Scientist: This site on a mosquito COMM domain-containing protein mixes hydrophobic side chains with acids and bases, across both strands and helices. How does a minibinder cover the greasy parts while accommodating the charges?

The target sequence is MHDLLINVTSEQNFGQTVHLLIDYLLEVPKSPTTKQKLSTLLNVPSAGDDLTVTLKLVENLFRQFCLNELTEAELRAHFSNLTAATQATLVDVLEQRKPEVAQFLINEVNAKAHPLMESFDWDVKWIMGNSSLASVREQIATVALNCRGKDQRLQQVRFEMDRARLGEMIRLLEEVGGGGVVDK

The starting binder is SSPPSPSYRELVRRALERFYDLGGDPGFYIDEETYEKLLELLSEMPRRDVEAFARQLREVLERVRDQ

Here is the predicted structure of the unmutated complex.
Amino acid sequence: MHDLLINVTSEQNFGQTVHLLIDYLLEVPKSPTTKQKLSTLLNVPSAGDDLTVTLKLVENLFRQFCLNELTEAELRAHFSNLTAATQATLVDVLEQRKPEVAQFLINEVNAKAHPLMESFDWDVKWIMGNSSLASVREQIATVALNCRGKDQRLQQVRFEMDRARLGEMIRLLEEVGGGGVVDK
Amino acid sequence: SSPPSPSYRELVRRALERFYDLGGDPGFYIDEETYEKLLELLSEMPRRDVEAFARQLREVLERVRDQ
């Protein structure tokens, strides 16, 4: 708790990092690309639980502040490990983005209690082809969807696909999500 | 009168069946149980969340492509 955001790689980048934390809060589902950028900026490894716990704690504080459930003084107290100047930057960015966050949170409540997919993770591995040419390398993407069911249990749906199938899956999802429009 | 439009769940089911019907495809490794969970998940997600997911997967594809 006392070490929230203490490891930000640059004070110059702190405002940018806060903006990215807010961007991540607004994402549904949570983007692993944004999470990886945050891992770098916060200097917290994405492997293990430390980043996930940190982001959850920070998100909860940002939500409370933007809903006026947490005062500036209380917010600063949660970040007492940061300098007063850095705390001021945190508050300034949150105040700037507050209408956007508050509207998102109101819409979230009005739409449904919980999204079914909260986030996903991905990894890429190389495999050698089984052809007589032997030199062919194939990339396999492993995707893990982190979902929460009606019973609030976290579930993970895992599958693997090569690059071509990933592309086809993306096109199909764009088609379904866009209501018959495939263009971006 | 015109025929009714397919439901959102039906559109998702049709999209996933194209992948599943290929059977034995080395590019898509999924068992029956996982397929059914994926169908249920995607069909219950709001459309705008499916659209956002597709966009995020495209970012993944670009990173794989650049390697």
């Amino acid at each position: 708790m006392h070490d929230l955001l203490i490891n930000v790689t640059s004070e110059q980048n702190f405002g940018q990092t806060v903006h990215l934390l807010i961007d991540y809060l607004l994402e549904v589902p949570k983007s692993p690309t944004t999470k990886q950028k945050l891992s770098t900026l916060l200097n917290v490894p994405s492997a293990g639980d430390d980043l996930t716990v940190t982001l959850k704690l920070v998100e909860n504080l940002f939500r409370q502040f933007c809903l006026n459930e947490l005062t500036e003084a209380e917010l600063r107290a949660h970040f007492s490990n940061l300098t007063a100047a850095t705390q001021a930057t945190l508050v300034d960015v949150l105040e700037q983005r507050k209408p956007e966050v508050a509207q998102f949170l109101i819409n979230e409540v009005n739409a449904k209690a919980h999204p079914l997919m909260e986030s996903f993770d991905w990894d890429v591995k190389w495999i050698m082809g089984n052809s007589s040419l032997a030199s062919v390398r194939e990339q396999i993407a492993t995707v893990a969807l982190n979902c929460r069911g009606k019973d609030q249990r976290l579930q993970q749906v895992r599958f693997e696909m090569d690059r071509a199938r990933l592309g086809e899956m993306i096109r199909l999802l764009e088609e379904v999500g866009g209501g018959g429009v495939v263009d971006k | 009168s015109s025929p009714p439009s397919p439901s959102y769940r039906e559109l998702v089911r049709r999209a996933l069946e194209r992948f599943y019907d290929l059977g034995g495809d080395p590019g898509f490794y999924i068992d029956e149980e996982t397929y059914e969970k994926l169908l249920e998940l995607l069909s219950e997600m709001p459309r705008r969340d499916v659209e956002a997911f597709a966009r995020q997967l495209r970012e993944v594809l670009e990173r794989v492509r650049d390697q």

Colleague: Its first and third helices meet the target's helical surface, while its second helix and a loop lie against the strands. Every structure and outcome here is computed, and nothing is measured. Each mutant is compared with the parent, the best design up to that point.

Scientist: What happens with isoleucine in place of Val50 and glutamine in place of Leu57, both in the binder's third helix?

Colleague: The mutant is predicted to bind worse. Val50 sits against the target's Leu173 and Gly177, and Leu57 against its Leu166 and Ile170. No reliable pose emerges for the mutant, so I can only suspect that a polar amide suits that greasy patch poorly.

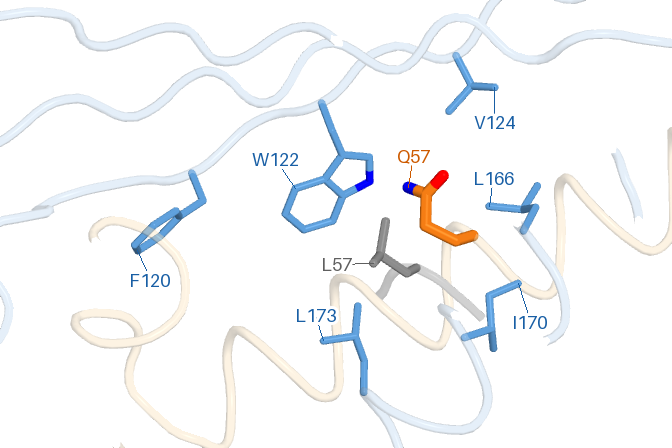
Glutamine in place of Leu57 near the target's Leu166 and Ile170, with the old side chain gray, the new one orange and target residues blue. The close-ups each come from a single predicted structure, whose polar contacts are dashed; the description keeps to bonds found in a majority of the models.

Scientist: And asparagine in place of Gln56, with tryptophan in place of Leu57?

Colleague: Predicted affinity decreases. The parent's Gln56 touches the target's Ser31 and Phe120, but the mutant's placement is too uncertain to read contacts from. Tryptophan is hydrophobic but bulky, so position 57 may depend on size as well as greasiness.

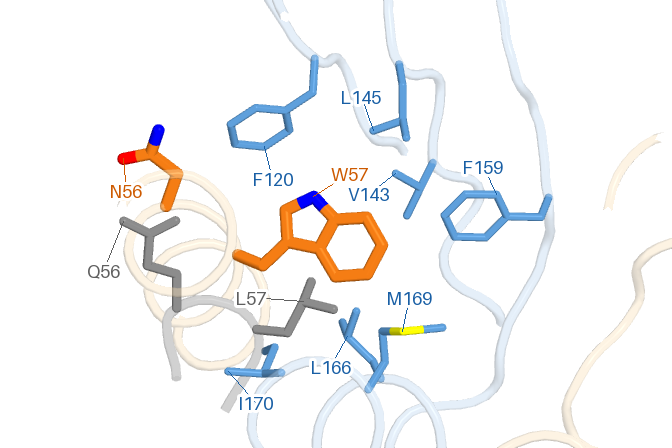
Tryptophan in place of Leu57 and asparagine in place of Gln56, near the target's Phe120, Leu166 and Ile170.

Scientist: What about arginine in place of Leu61 and, at the binder's tail, asparagine in place of Gln67?

Colleague: That comes out ahead in the prediction and becomes the parent. Arg61 keeps leucine's contacts with the target's Leu166 and Ile170, and adds packing and a backbone hydrogen bond to Arg163, despite their like charges. Arginine's long hydrocarbon stem can plausibly stand in for leucine. Asn67 rests on the target's Glu138, whereas glutamine only grazed Gln139, so either substitution could contribute.

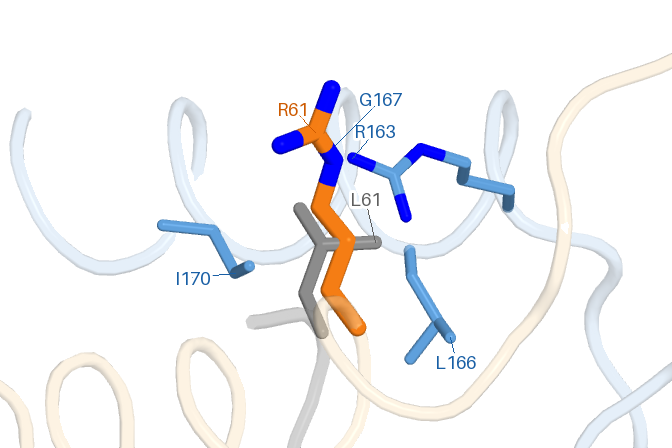
Arginine in place of Leu61, beside the target's Arg163, Leu166 and Ile170.

Scientist: Suppose we take glutamate in place of Ile30, in the loop, and serine in place of Leu41, in the second helix.

Colleague: Expect a weaker binder. Ile30 covers the target's Phe159, and Leu41 its Pro115, Met117 and Cys147. Glutamate hardly reaches Phe159 and serine just brushes Cys147, so the likely cost is lost hydrophobic cover.

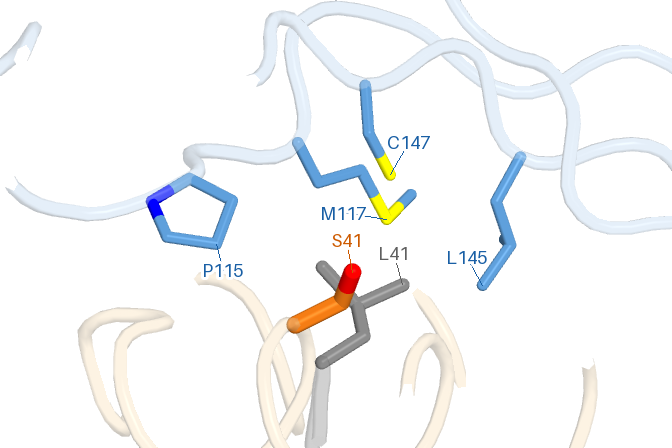
Serine in place of Leu41, near the target's Pro115, Met117 and Cys147.

Scientist: How about phenylalanine in place of Arg47 and tyrosine in place of Phe53, in the third helix?

Colleague: That is a large predicted loss. Tyr53 keeps the target's Met117 and Leu145 and gains Phe120, but leaves Leu173. Its hydroxyl may sit badly among these nonpolar groups. Position 47 changes too, though, adding the target's Asn60 to its contact with Gly177.

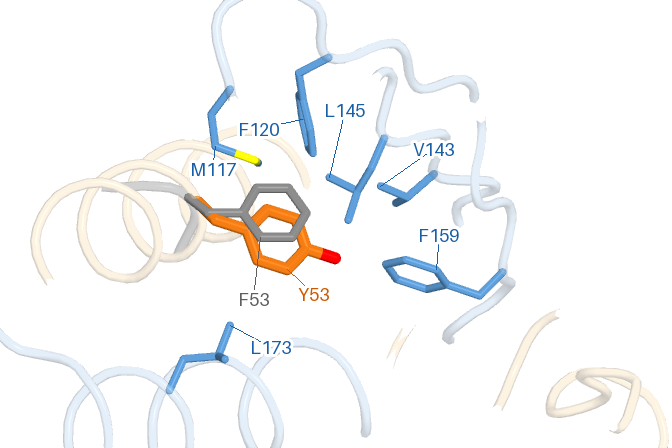
Tyrosine in place of Phe53, with the old binder laid onto the new pose, near the target's Phe120, Leu145 and Leu173.

Scientist: And histidine in place of Leu11, in the first helix, with aspartate in place of Arg58, in the third?

Colleague: Predicted affinity is essentially unchanged, so the parent stays. Leucine only skimmed the target, while His11 lies against its Glu175 and Val176 and hydrogen-bonds to the Glu175 backbone. Asp58 loses arginine's salt bridge to the target's Glu174 and most of its contact with Ile170. The effects may cancel.

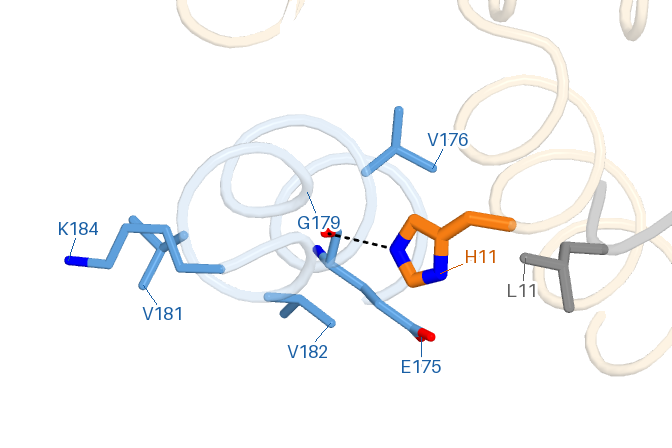
Histidine in place of Leu11, beside the target's Glu175 and Val176.

Scientist: What of arginine in place of Tyr29, in the loop, and arginine in place of Glu51, in the third helix?

Colleague: This mutant is predicted to bind better, and both substitutions carry forward. Tyr29 made only glancing contact, whereas Arg29 touches the target's Ile140 and pairs with Glu160 through a salt bridge and a backbone-to-backbone hydrogen bond. Arg51 hydrogen-bonds to the backbone of the target's Gly177, which glutamate scarcely reached. Both plausibly supply polar partners the site can use.

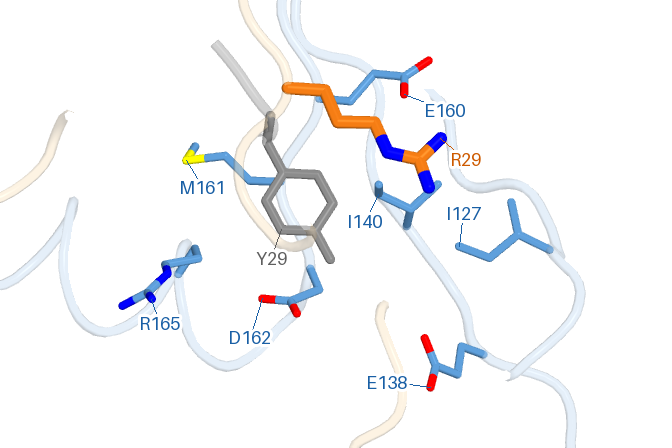
Arginine in place of Tyr29, near the target's Ile140 and Glu160.

Scientist: Now histidine in place of Phe53, glutamine in place of Arg61 and glutamate in place of Asn67?

Colleague: It falls far behind in the prediction. No dependable pose remains to compare with the parent, where Phe53 nestles among the target's Phe120, Leu145 and Leu173, Arg61 lies along Arg163, and Asn67 meets Glu138. A polar ring in the greasy patch, a lost charge or one acid beside another could each be responsible.

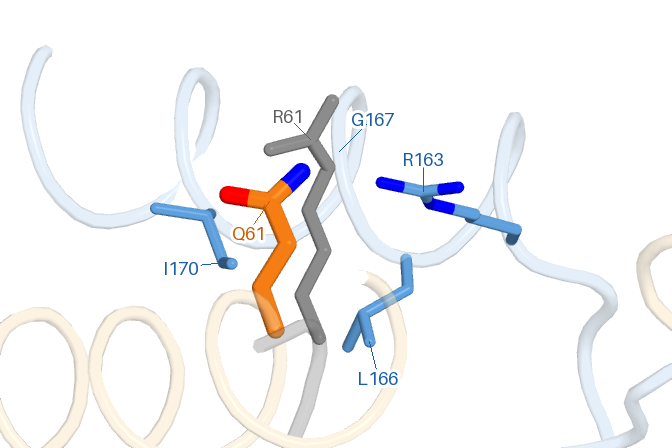
Glutamine in place of Arg61, near the target's Arg163, Leu166 and Ile170.

Scientist: Take valine in place of Phe19, isoleucine in place of Ala54 and proline in place of Asp66.

Colleague: Predicted affinity increases, making this the new parent. In the first helix, Val19 gives up the target's Met161 and Leu172 but keeps Arg165, Glu168 and Met169, and its backbone now hydrogen-bonds to Arg165. A smaller side chain may let that helix settle closer. Ile54 extends alanine's contact with the target's Leu173 to Glu174, and Pro66 touches Arg163 as aspartate did. The credit can't be divided.

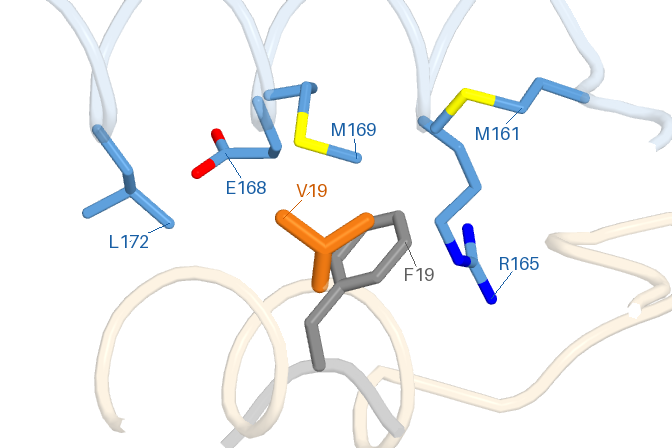
Valine in place of Phe19, near the target's Arg165, Glu168 and Met169.

Scientist: What about valine in place of Leu38, in the second helix, and methionine in place of Arg61?

Colleague: The mutant is expected to be a much weaker binder. The shorter Val38 keeps the target's Phe159 but loses Val157. Met61 still touches the target's Arg163 and Leu166, but trades Ile170 for Gly167 and lacks the backbone hydrogen bond. Both changes probably loosen the fit.

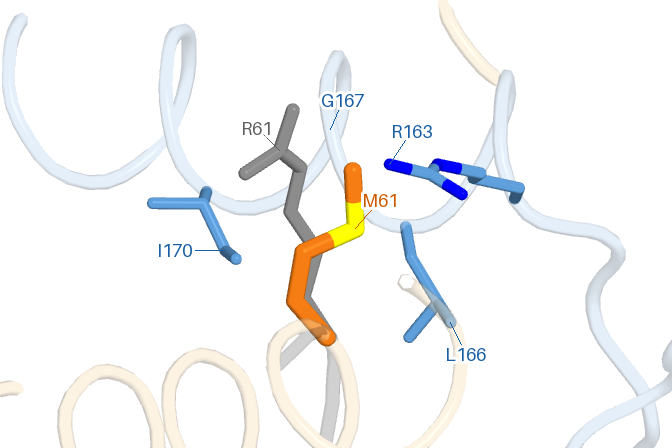
Methionine in place of Arg61, beside the target's Arg163, Leu166 and Gly167.

Scientist: And leucine in place of Val19, aspartate in place of Leu22 and lysine in place of Arg63?

Colleague: The prediction is about level, and the parent stands. Leu19 loses the target's Arg165 but reaches Leu172, Asp22 largely gives up leucine's hold on Arg165 and Glu168, and Lys63 leans on Trp122 as arginine did. A salt bridge from the binder's Asp25 to Arg165 may compensate.

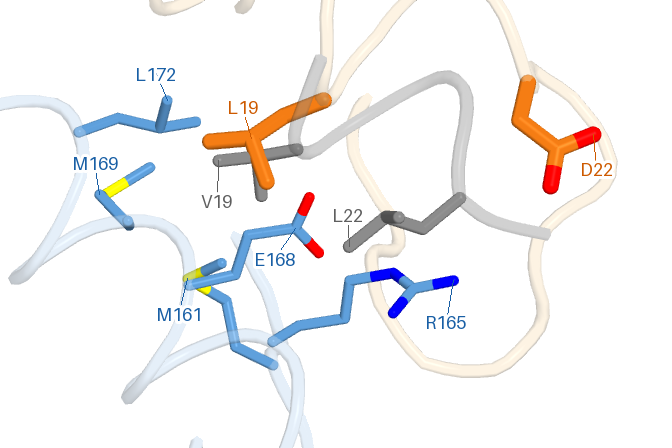
Leucine in place of Val19 and aspartate in place of Leu22, near the target's Arg165, Glu168 and Leu172.

Scientist: How about aspartate in place of Gly27, tyrosine in place of Glu44 and tryptophan in place of Gln56?

Colleague: Predicted affinity decreases sharply. Trp56 spreads beyond the target's Phe120 to Asp121, Trp122 and Val143. But Asp27 touches Ile127 and loses the loop glycine's backbone bonds to the target's Asp162, while Tyr44 loses glutamate's backbone bond to His114. Extra bulk apparently cannot make up for those hydrogen bonds.

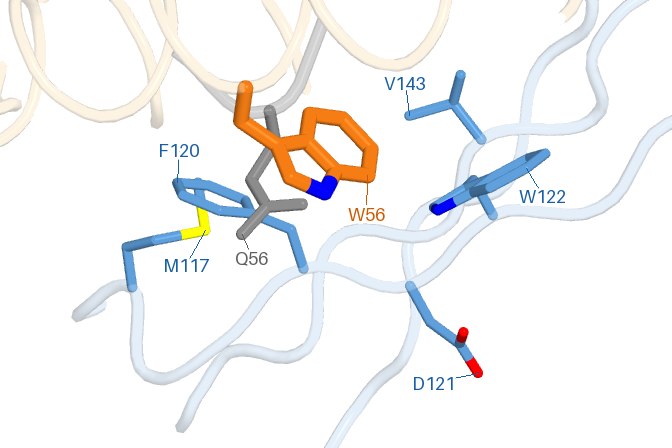
Tryptophan in place of Gln56, near the target's Phe120, Trp122 and Val143.

Scientist: Suppose phenylalanine returns in place of Val19, with methionine in place of Gln56.

Colleague: That comes out behind in the prediction. Phe19 regains the target's Met161 and Leu172 but loses the backbone bond to Arg165, and Met56 adds Val143 and Leu145 to Phe120. Leu19 lacked that bond too without a net loss, so the contacts don't readily explain this result.

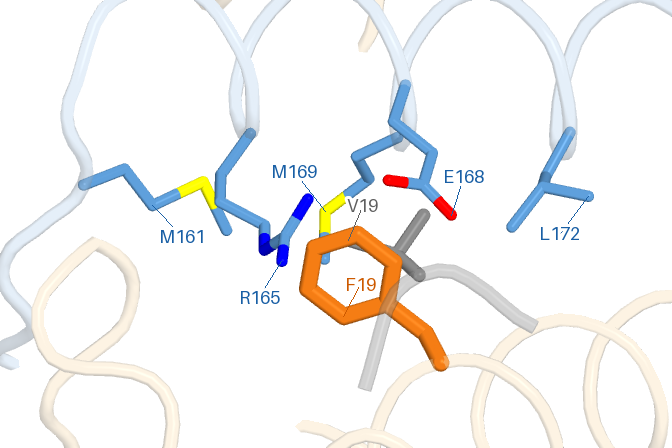
Phenylalanine in place of Val19, near the target's Met161, Arg165 and Leu172.

Scientist: And valine in place of Asp49, early in the third helix, with leucine in place of Arg61?

Colleague: It is predicted to bind far worse. Asp49 hydrogen-bonds to the backbone of the target's Met117, which a valine side chain cannot do, and Val49 touches the target's Val28 instead. Leu61 keeps arginine's packing partners but not its backbone bond to Arg163. Lost polar anchoring is a plausible cause.

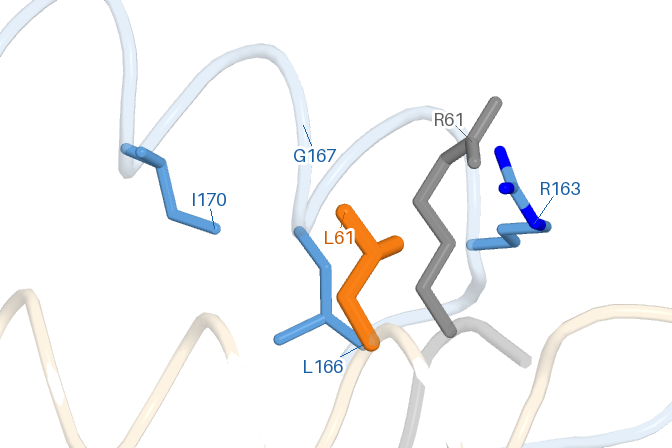
Leucine in place of Arg61, beside the target's Arg163, Leu166 and Ile170.

Scientist: What about tyrosine in place of Leu22, isoleucine in place of Arg48 and isoleucine in place of Arg58?

Colleague: Those give a predicted loss. Tyr22 keeps the target's Arg165 but not Glu168, and position 48 has no lasting contact either way. Ile58 retains the target's Ile170 without the Glu174 salt bridge. Asp58 lost that bridge at no net cost, so it may not be the whole explanation.

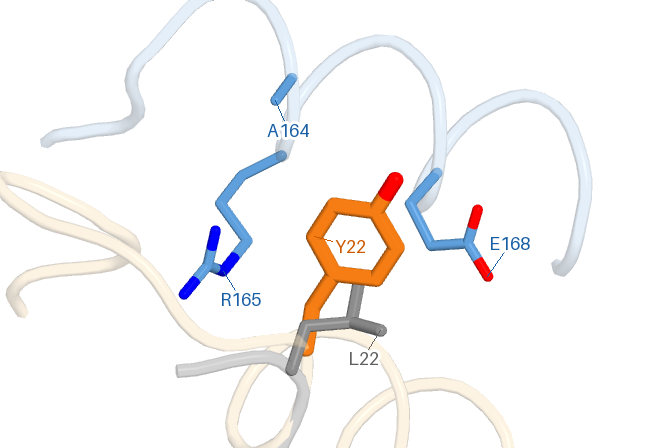
Tyrosine in place of Leu22, near the target's Arg165 and Glu168.

Scientist: Then tryptophan in place of Phe53 and phenylalanine in place of Asn67?

Colleague: Expect a far weaker binder. Trp53 keeps phenylalanine's neighbours and adds the target's Met117, while Phe67 stays on Glu138. Elsewhere, the binder's Val19 and Glu44 lose their backbone bonds, suggesting that the larger ring may shift the whole binder.

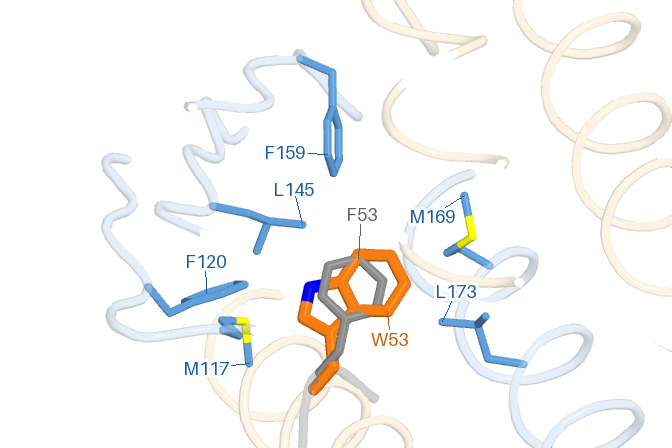
Tryptophan in place of Phe53, among the target's Met117, Phe120, Leu145 and Leu173.

Scientist: And lysine in place of Leu11, lysine in place of Arg61 and glutamine in place of Glu62?

Colleague: Predicted binding stays about the same, so the parent is kept. Lys11 touches the target's Val176 as leucine did, and position 62 remains marginal. Lys61 preserves arginine's packing and backbone bond to the target's Arg163, so either long, basic side chain seems to serve.

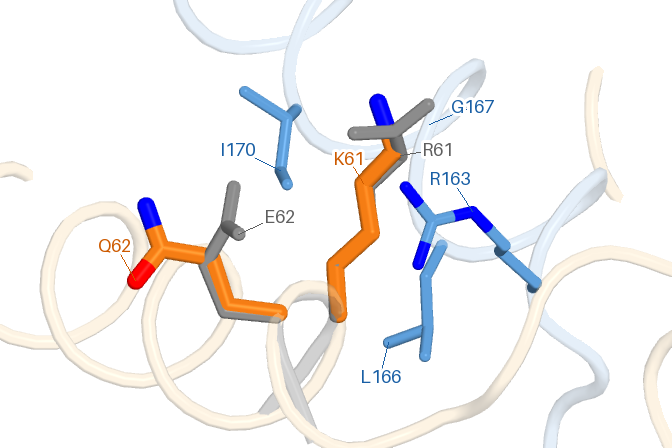
Lysine in place of Arg61 and glutamine in place of Glu62, near the target's Arg163, Leu166 and Ile170.

Scientist: Which design is best overall?

Colleague: The parent carrying Val19, Arg29, Arg51, Ile54, Arg61, Pro66 and Asn67. It is predicted to bind far better than the start, with a confidently modelled interface.

Its sequence is SSPPSPSYRELVRRALERVYDLGGDPGFRIDEETYEKLLELLSEMPRRDVRAFIRQLREVRERVRPN

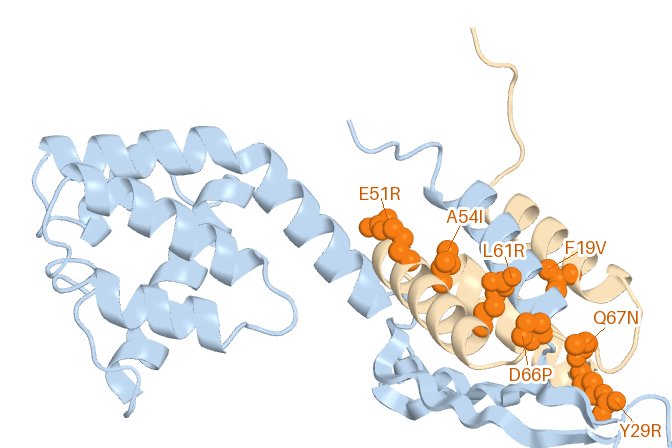
The whole final complex, with the target pale blue, the binder pale orange and side chains that differ from the start as orange spheres.

Scientist: So what does this target want from a binder?

Colleague: The substitutions came in groups, so single positions remain inferences. The predictions favor a closely fitted hydrophobic centre: the binder's Phe53 among the target's Phe120, Leu145 and Leu173, Leu57 against Leu166 and Ile170, and Ile30, Leu38 and Leu41 over the strands. Around it, they favor arginine or lysine at binder position 61, arginine at 29 and 51, an aliphatic residue at 19, and the hydrogen bonds of Gly27, Glu44 and Asp49. Position 11 appears tolerant. They disfavor polar or oversized replacements in the centre, shorter side chains over the strands, and giving up hydrogen bonds merely for more hydrophobic contact.